Editing a nanobody against a PqqD family protein

The target is a PqqD family protein from unclassified Theionarchaea, possibly a single domain of it.

Target sequence: MRLFVVKTGGRTLRVRKEDFGCAILDRDLYVEGNETVYKVLELFSQGKTLEEAIHILAERENASPEEVRKDVLSLIKMFNDFGWFCEFTETEGE

Starting nanobody, numbered sequentially along the chain rather than by an antibody scheme: EVQLVESGGGVVQPGGSLRLSCVASRISVIIAEAAWYRQTPGNQRDWLATIYPYDIKRYADSVKGRFTVSRDNAKNTVYLQMNSLRPEDTALYYCRDEINGYWGQGTLVTVSS

Computed backbone of the complex, before any changes:
Amino acid sequence: MRLFVVKTGGRTLRVRKEDFGCAILDRDLYVEGNETVYKVLELFSQGKTLEEAIHILAERENASPEEVRKDVLSLIKMFNDFGWFCEFTETEGE
Amino acid sequence: EVQLVESGGGVVQPGGSLRLSCVASRISVIIAEAAWYRQTPGNQRDWLATIYPYDIKRYADSVKGRFTVSRDNAKNTVYLQMNSLRPEDTALYYCRDEINGYWGQGTLVTVSS
């Protein structure tokens, strides 16, 4: 099934895989995102932490963890502006 | 001073399509978050769609599935592709830079049989 749910900040997001990436339904608000947005939301729906998601994406995409980290943090900031995620403080893992 | 310029409006039959463009007057201005609105006489401007970084796009219920917002960063241009047009889509269409609050002058779309 290409549909999953992300619960965050008292919201329930329904996310569907699409050819262009994903469609996201937040009650009556319809949002589209690209493949990167889909992958990040999928990992969060699986309960991954920020650091776990960055590591998994960097490995799967054969990409620099630092580049992936920048992208993920930028996405989280936009999601927070939509009211999807609570604000959080970045913490280096070690 | 930054100006936004919409184009692509015109007269079209129901079921037809139009593609609107919105470009910033200065090449150094990046439209990072842009939105489309429309207005009919006697009414407030209605939000239709917004495009964000990473191709994140939001649509109003009234246009989802029919309208698509997109951008070409090389041309610093934002587009609104309108398909399956209906007479109630007749309006003056505006683009807006959502970060800086700039509006264009609007482009008229008339859908009539």
């Amino acid at each position: 099934m290409r549909l999953f749910v992300v619960k965050t900040g008292g919201r329930t997001l329904r996310v569907r895989k699409e050819d262009f990436g994903c469609a996201i339904l937040d009650r009556d608000l319809y949002v589209e995102g690209n493949e990167t947005v889909y992958k990040v939301l999928e990992l969060f729906s699986q309960g991954k932490t920020l650091e776990e998601a960055i590591h998994i994406l960097a490995e799967r995409e054969n990409a620099s963890p630092e580049e992936v980290r920048k992208d993920v943090l930028s996405l989280i900031k936009m999601f927070n502006d939509f009211g999807w995620f609570c604000e959080f403080t970045e913490t280096e893992g070690e | 001073e930054v100006q936004l310029v919409e184009s692509g409006g015109g007269v079209v039959q129901p079921g037809g399509s139009l593609r609107l463009s919105c470009v910033a007057s200065r090449i150094s201005v990046i439209i990072a978050e842009a939105a489309w609105y429309r207005q009919t006489p006697g009414n407030q401007r209605d939000w239709l769609a917004t495009i964000y970084p990473y191709d994140i796009k939001r649509y109003a219920d009234s246009v989802k599935g029919r309208f698509t917002v997109s951008r070409d960063n090389a041309k610093n241009t934002v587009y609104l592709q309108m398909n399956s047009l209906r007479p109630e889509d007749t309006a003056l269409y505006y683009c807006r830079d959502e970060i800086n609050g700039y509006w264009g002058q609007g482009t008229l779309v008339t859908v009539s049989s």

All structures and outcomes here are computed, not measured, and real binding may differ.

Trial 1 makes the edits Y52L and Y54D in the binder's CDR2 loop. The variant is predicted to bind worse than the starting design, our first incumbent. One aromatic ring gives way to a smaller hydrophobic group and the other to a negative charge. Neither design settles into a reliable position on the target, so no contact can explain the difference.

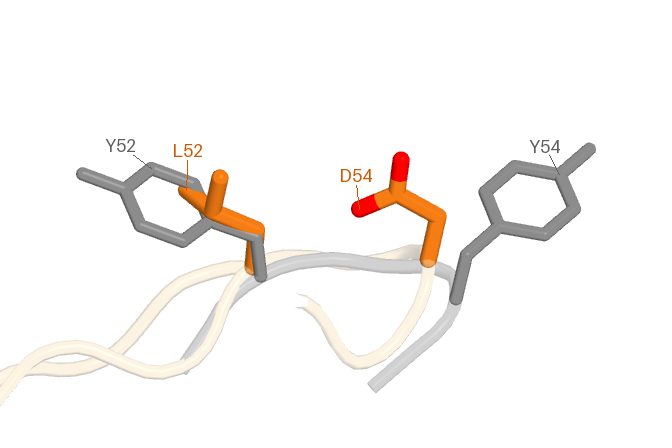
Y52L and Y54D, with the old binder overlaid on the new pose and no target residue near enough to draw; close-ups show old side chains in gray, new ones in orange and target residues in blue. Each close-up shows one of several predicted models, with close polar atoms joined by dashes; some don't hold up in repeat predictions, and the text doesn't count them.

Trial 2 concerns Y52F and Y54H. Together they hurt predicted binding. These are gentler changes, since both positions keep a ring, but the placement on the target is still uncertain and offers no explanation. The starting design remains the incumbent.

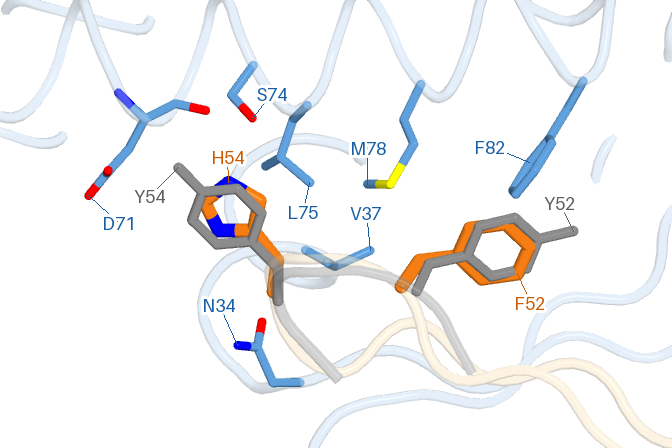
Y52F and Y54H with target residues including N34, S74, M78 and F82.

Trial 3 introduces R58A and Y59F, further along CDR2. The computed consequence for complex formation is a gain, and a credible pose now emerges. Binder F59 makes a backbone-to-backbone hydrogen bond with target Y30 and rests against target Y30 and E32, while binder A58 only grazes target L29, Y30 and V31. Those target residues belong to a strand, and such backbone bonding is how neighbouring strands pair. Removing a long, charged arginine may let the two backbones approach, although the loss of the tyrosine hydroxyl could matter too. Both edits are carried forward.

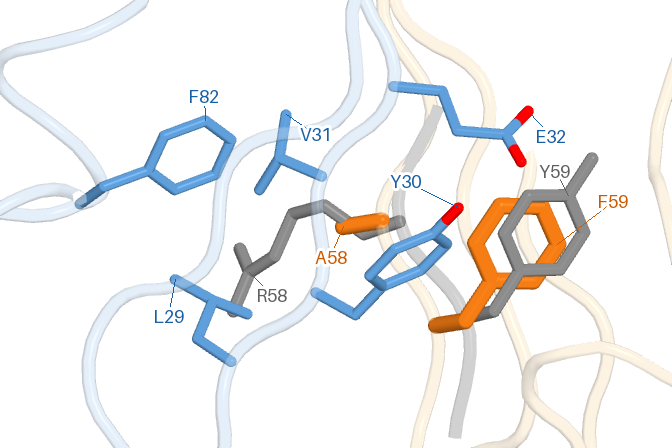
R58A and Y59F with target L29, Y30, V31, E32 and F82.

Trial 4 turns to Y52D and Y54W. With these, affinity for the target is expected to fall sharply. In the incumbent, binder Y52 lies against M78 and F82, hydrophobic residues in a helical part of the target. Binder Y54 touches target S74 and M78 and has a backbone hydrogen bond to target N34. The variant has no dependable pose. Placing a charged aspartate against methionine and phenylalanine is a plausible cause, and the larger tryptophan may add crowding.

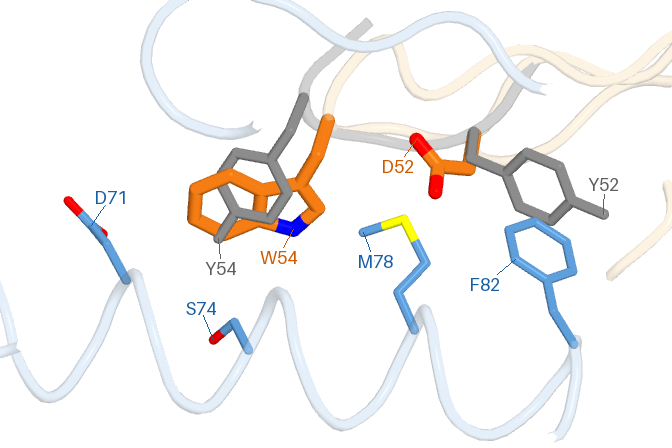
Y52D and Y54W, overlaid on the incumbent's pose, with target D71, S74, M78 and F82.

Trial 5 assesses Y52L, D55N and A58K. In the prediction, this variant binds far less strongly than the incumbent, and its placement becomes uncertain. Leucine keeps position 52 hydrophobic but lacks the broad ring that meets target M78 and F82. Lysine returns a long, positive side chain to position 58, close to the target strand. Binder D55 only brushes target E32 and G33, which makes its replacement the least obvious suspect, though this trial cannot separate the edits.

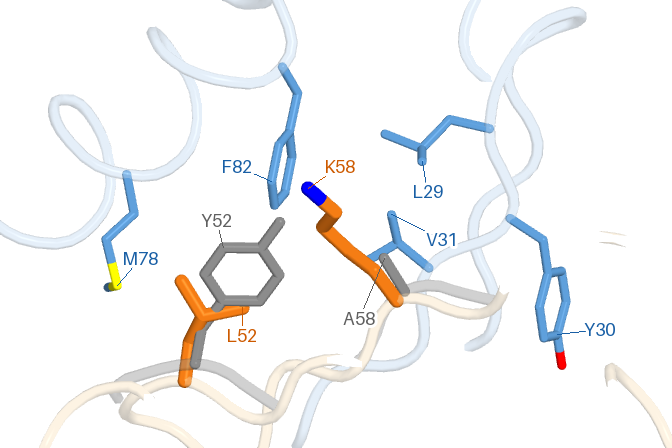
Y52L and A58K with target L29, Y30, V31, M78 and F82.

Trial 6 pairs I56L with F59V. The modelled complex appears much less stable than the incumbent's, with no well-defined arrangement. Binder I56 had nestled against target V37, M78 and F82, and leucine has the same volume but branches further from the backbone. Valine at 59 can still offer backbone hydrogen bonds, yet it has no ring to lay against target Y30 and E32. Both edits preserve hydrophobicity, which suggests that shape matters at one or both sites.

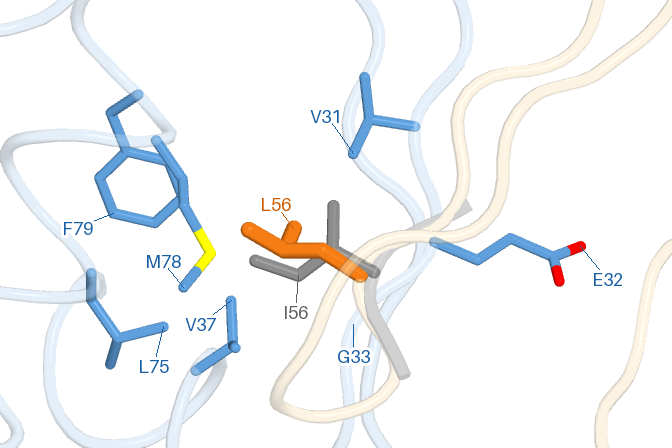
I56L with target residues including V31, G33, V37 and M78.

Trial 7 makes Y52I and I56W. The variant probably binds far worse, according to the prediction, and no longer docks convincingly. Both original side chains meet target M78 and F82, and the edits in effect move the aromatic bulk from 52 to 56. The two sites do not seem interchangeable: isoleucine may cover too little surface at the first, and tryptophan may need too much room at the second.

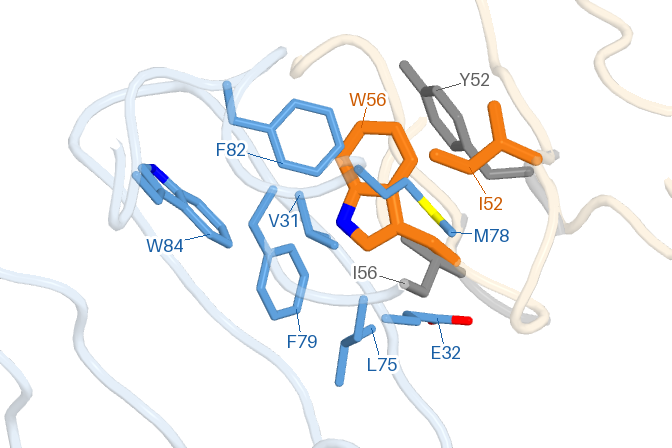
Y52I and I56W, overlaid on the incumbent's pose, with target residues including V31, M78, F79 and F82.

Trial 8 brings in K57E and A58S. They do considerable harm to predicted binding, and the pose becomes unreliable. Binder K57 is hydrogen bonded to target E32, backbone to backbone. Glutamate could make the same bond, but it would bring a negative side chain near an acidic partner. Serine adds a polar hydroxyl where binder A58 skims target L29, Y30 and V31, a largely hydrophobic stretch. Either change could disturb the pairing of the strands.

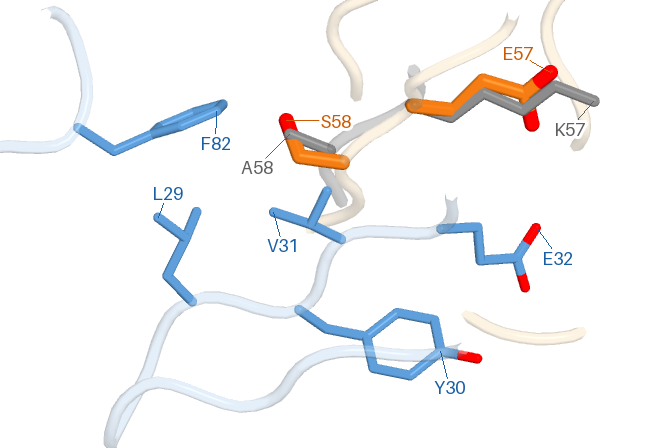
K57E and A58S with target L29, Y30, V31, E32 and F82.

Trial 9 combines Y54G and I56V. The result is a large gain in predicted complex formation. Binder G54 keeps the backbone hydrogen bond to target N34 while giving up the tyrosine's contacts with target S74 and M78. Binder V56 sits against target G33 and M78, where isoleucine had reached V37, M78 and F82. Binder P53 also leaves target M78, but framework residue D61 now lies against target D28 and forms a backbone-to-backbone hydrogen bond with it.

Smaller side chains may let CDR2 settle along the target strand and so extend the backbone pairing, with glycine perhaps easing the turn of the loop. Giving up side-chain contacts can therefore go with a better design. Neither edit can be credited alone, and both enter the incumbent.

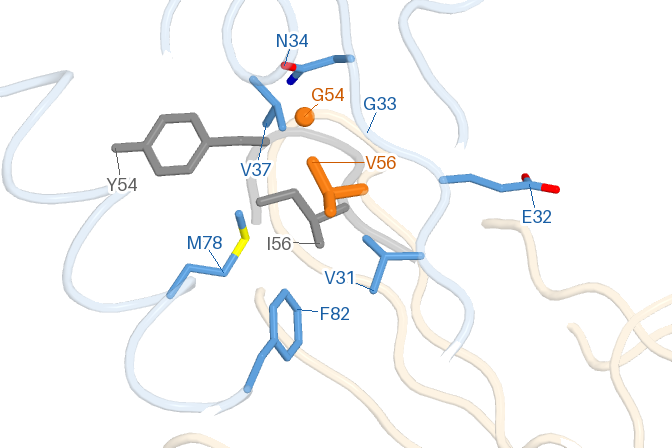
Y54G and I56V with target residues including G33, N34, V37, M78 and F82.

Trial 10 tries A32M in CDR1 and P53E in CDR2. Affinity is expected to hold roughly steady. Neither binder position makes a lasting contact with the target before or after the change, which probably explains why such different side chains are tolerated. The incumbent is retained.

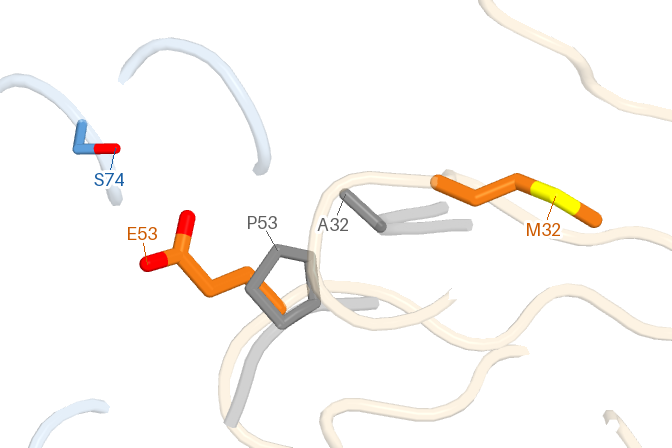
A32M and P53E with target S74.

Trial 11 examines D55K and V56S. The variant is computed to bind much less strongly than the incumbent and finds no trustworthy pose. A lysine near target E32 might look attractive, but binder D55 makes only a glancing contact there. Serine, meanwhile, replaces the branched hydrophobic group that meets target G33 and M78 with a small polar one. If that is the cause, the benefit of shrinking position 56 has a limit.

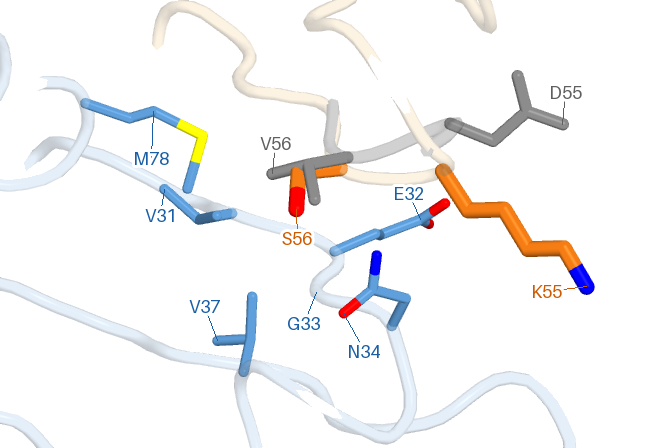
D55K and V56S, overlaid on the incumbent's pose, with target residues including E32, G33 and M78.

Trial 12 carries D55S and F59G. The predicted complex looks far less stable than the incumbent's, and the binder's position is again in doubt. Serine alters only the light touch of binder D55 on target E32. Glycine removes the entire ring that rests on target Y30 and E32, and it loosens a stretch of backbone that bonds to target Y30. F59G thus seems the likelier cause.

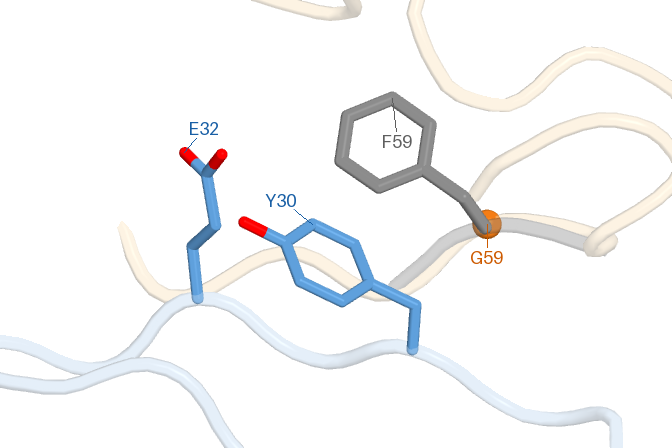
F59G with target Y30 and E32.

Trial 13 makes E33R in CDR1 together with A58S. Binding is probably far worse, as modelled, and no convincing pose survives. Binder E33 lies close to target D81, acid beside acid, so arginine should relieve a repulsion. In the present incumbent, however, binder A58 is seated against target F82, where a hydroxyl may be unwelcome. A58S was also part of the large loss in trial 8, which points to it without proving the case.

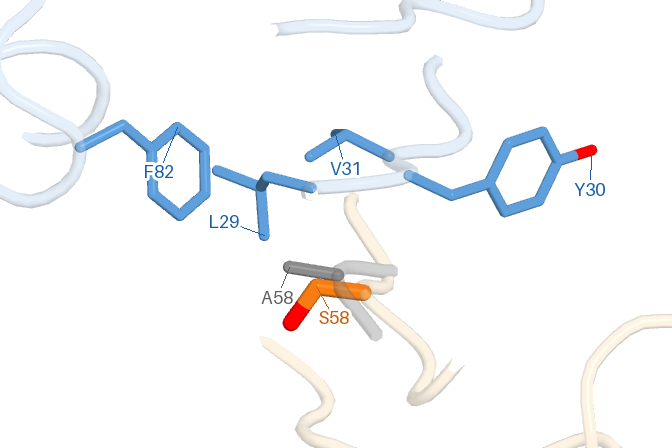
A58S with target L29, Y30, V31 and F82.

Trial 14 joins E33R with Y52I. The pair badly hurts predicted binding and leaves the docking unresolved. The charge reversal near target D81 is this time accompanied by loss of the binder ring that covers target M78 and F82. Every replacement of Y52 so far has fared poorly, though always alongside other edits. Losing that hydrophobic contact may outweigh anything the arginine offers.

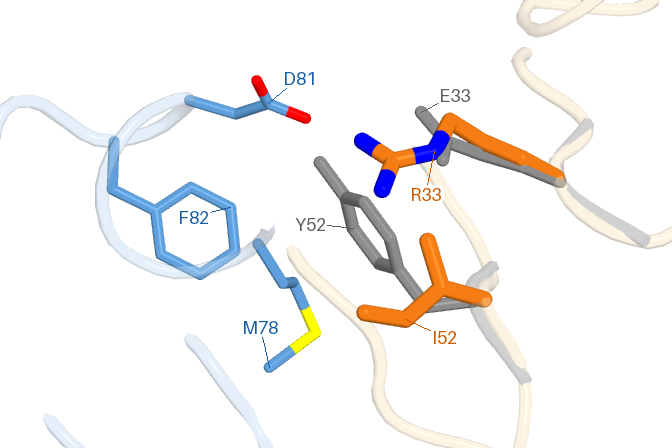
E33R and Y52I, overlaid on the incumbent's pose, with target M78, D81 and F82.

Trial 15 introduces V29P, E33R and D55N. The computed effect on complex formation is a gain. With Y52 and A58 intact, binder R33 forms a salt bridge with target D81, turning a repulsion into an attraction. Binder position 29 stays out of regular contact with the target, and binder N55 brushes target E32 much as the aspartate did.

The salt bridge is the most evident explanation, although proline could stiffen CDR1 and asparagine removes a negative charge near target E32. All three edits are carried forward. Both E33R and D55N appeared earlier in variants that lost heavily, so a poor combination need not rule out each of its members.

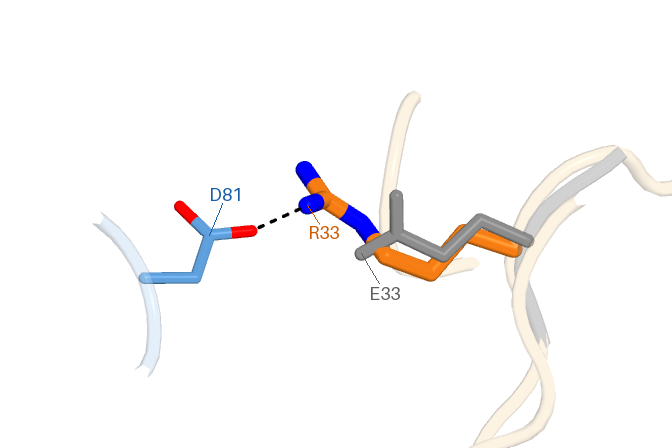
E33R with target D81.

Trial 16 tests S28L in CDR1 and N100R in CDR3. Should the binder carry these, its affinity is expected to fall. Neither position has a persistent target contact in either design, so the contacts do not account for the loss. The incumbent stands.

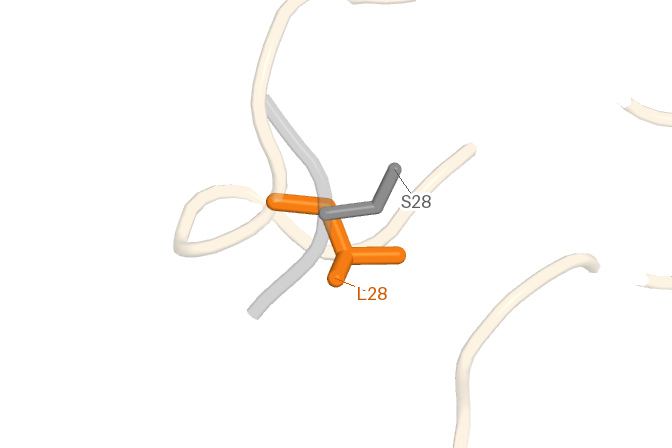
S28L, with no target residue near enough to draw.

Trial 17 assesses R33K, K57Q and F59Y. This variant is predicted to bind far less strongly than the incumbent, even though most contacts persist. Binder K33 still forms a salt bridge with target D81, and binder Q57 keeps the backbone bond to target E32. Binder Y59 still bonds to and rests on target Y30, but no longer lies against target E32.

That small change hardly explains so large a loss. Lysine may pair with aspartate less well than arginine does, and glutamine removes a positive charge near target E32. Tyrosine at 59 also restores a residue of the poorly placed starting design. Any of these apparently conservative edits could contribute.

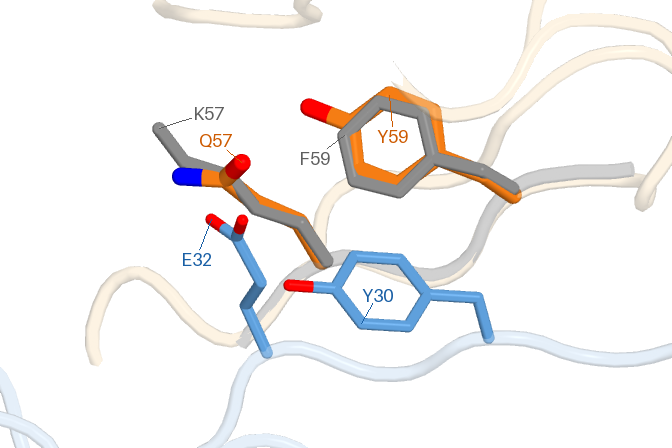
K57Q and F59Y with target Y30 and E32.

Trial 18 makes R33G and F59G. The modelled complex appears much less stable than the incumbent's and lacks a reliable pose. The glycines remove both the salt bridge to target D81 and the ring against target Y30 and E32. Since the binder docked credibly without the salt bridge before trial 15, and F59G also featured in trial 12, the missing ring is the stronger suspect for the lost pose.

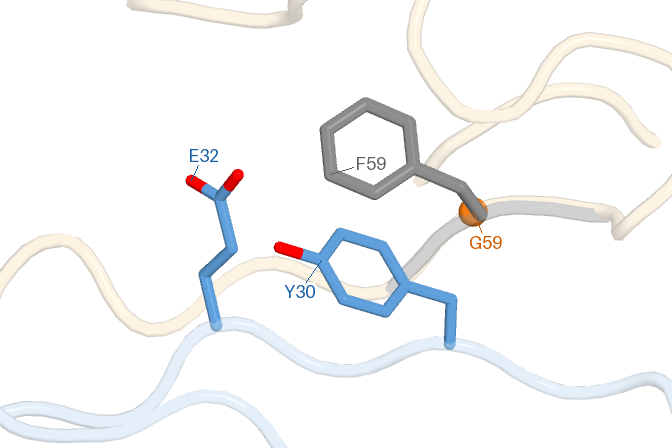
F59G, overlaid on the incumbent's pose, with target Y30 and E32.

The best design overall is the one from trial 15, which carries V29P, E33R, Y54G, D55N, I56V, R58A and Y59F. It is predicted to bind far better than the start, with moderate confidence in its interface.

Final sequence: EVQLVESGGGVVQPGGSLRLSCVASRISPIIARAAWYRQTPGNQRDWLATIYPGNVKAFADSVKGRFTVSRDNAKNTVYLQMNSLRPEDTALYYCRDEINGYWGQGTLVTVSS

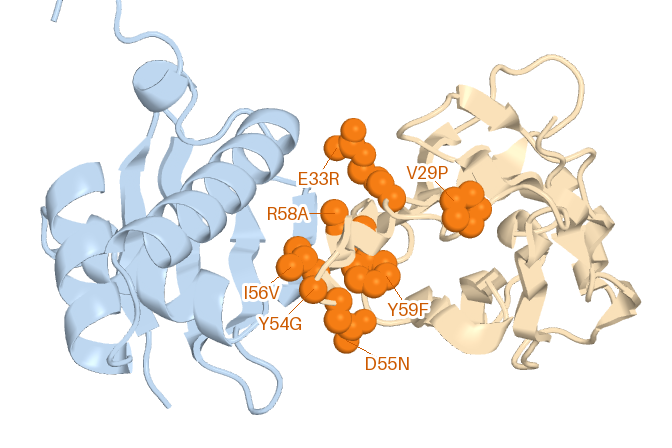
The whole final complex, with the target in pale blue, the binder in pale orange and side chains that differ from the start as orange spheres.

For this target, the predictions favor a binder that runs alongside the exposed strand and its flanking loops. Binder G54, K57, F59 and D61 make backbone hydrogen bonds with target N34, E32, Y30 and D28 respectively, while framework residues W47 and K64 lie against target L29 and Y30. Along this stretch the preferred side chains are glycine at 54, a positive lysine at 57 and a phenylalanine ring at 59.

On the neighbouring helical surface, the predictions favor tyrosine at binder position 52 against target M78 and F82, a compact valine at 56 against target G33 and M78, and alanine at 58 against target F82. Arginine at 33 complements target D81. Binder positions 32 and 53 appear more tolerant.

The changes to avoid are those that remove the ring at 52 or 59, put bulky or polar groups at 56 or 58, or set an acid beside target E32 or D81. Because every trial combines edits, these preferences are inferences from the pattern of predictions.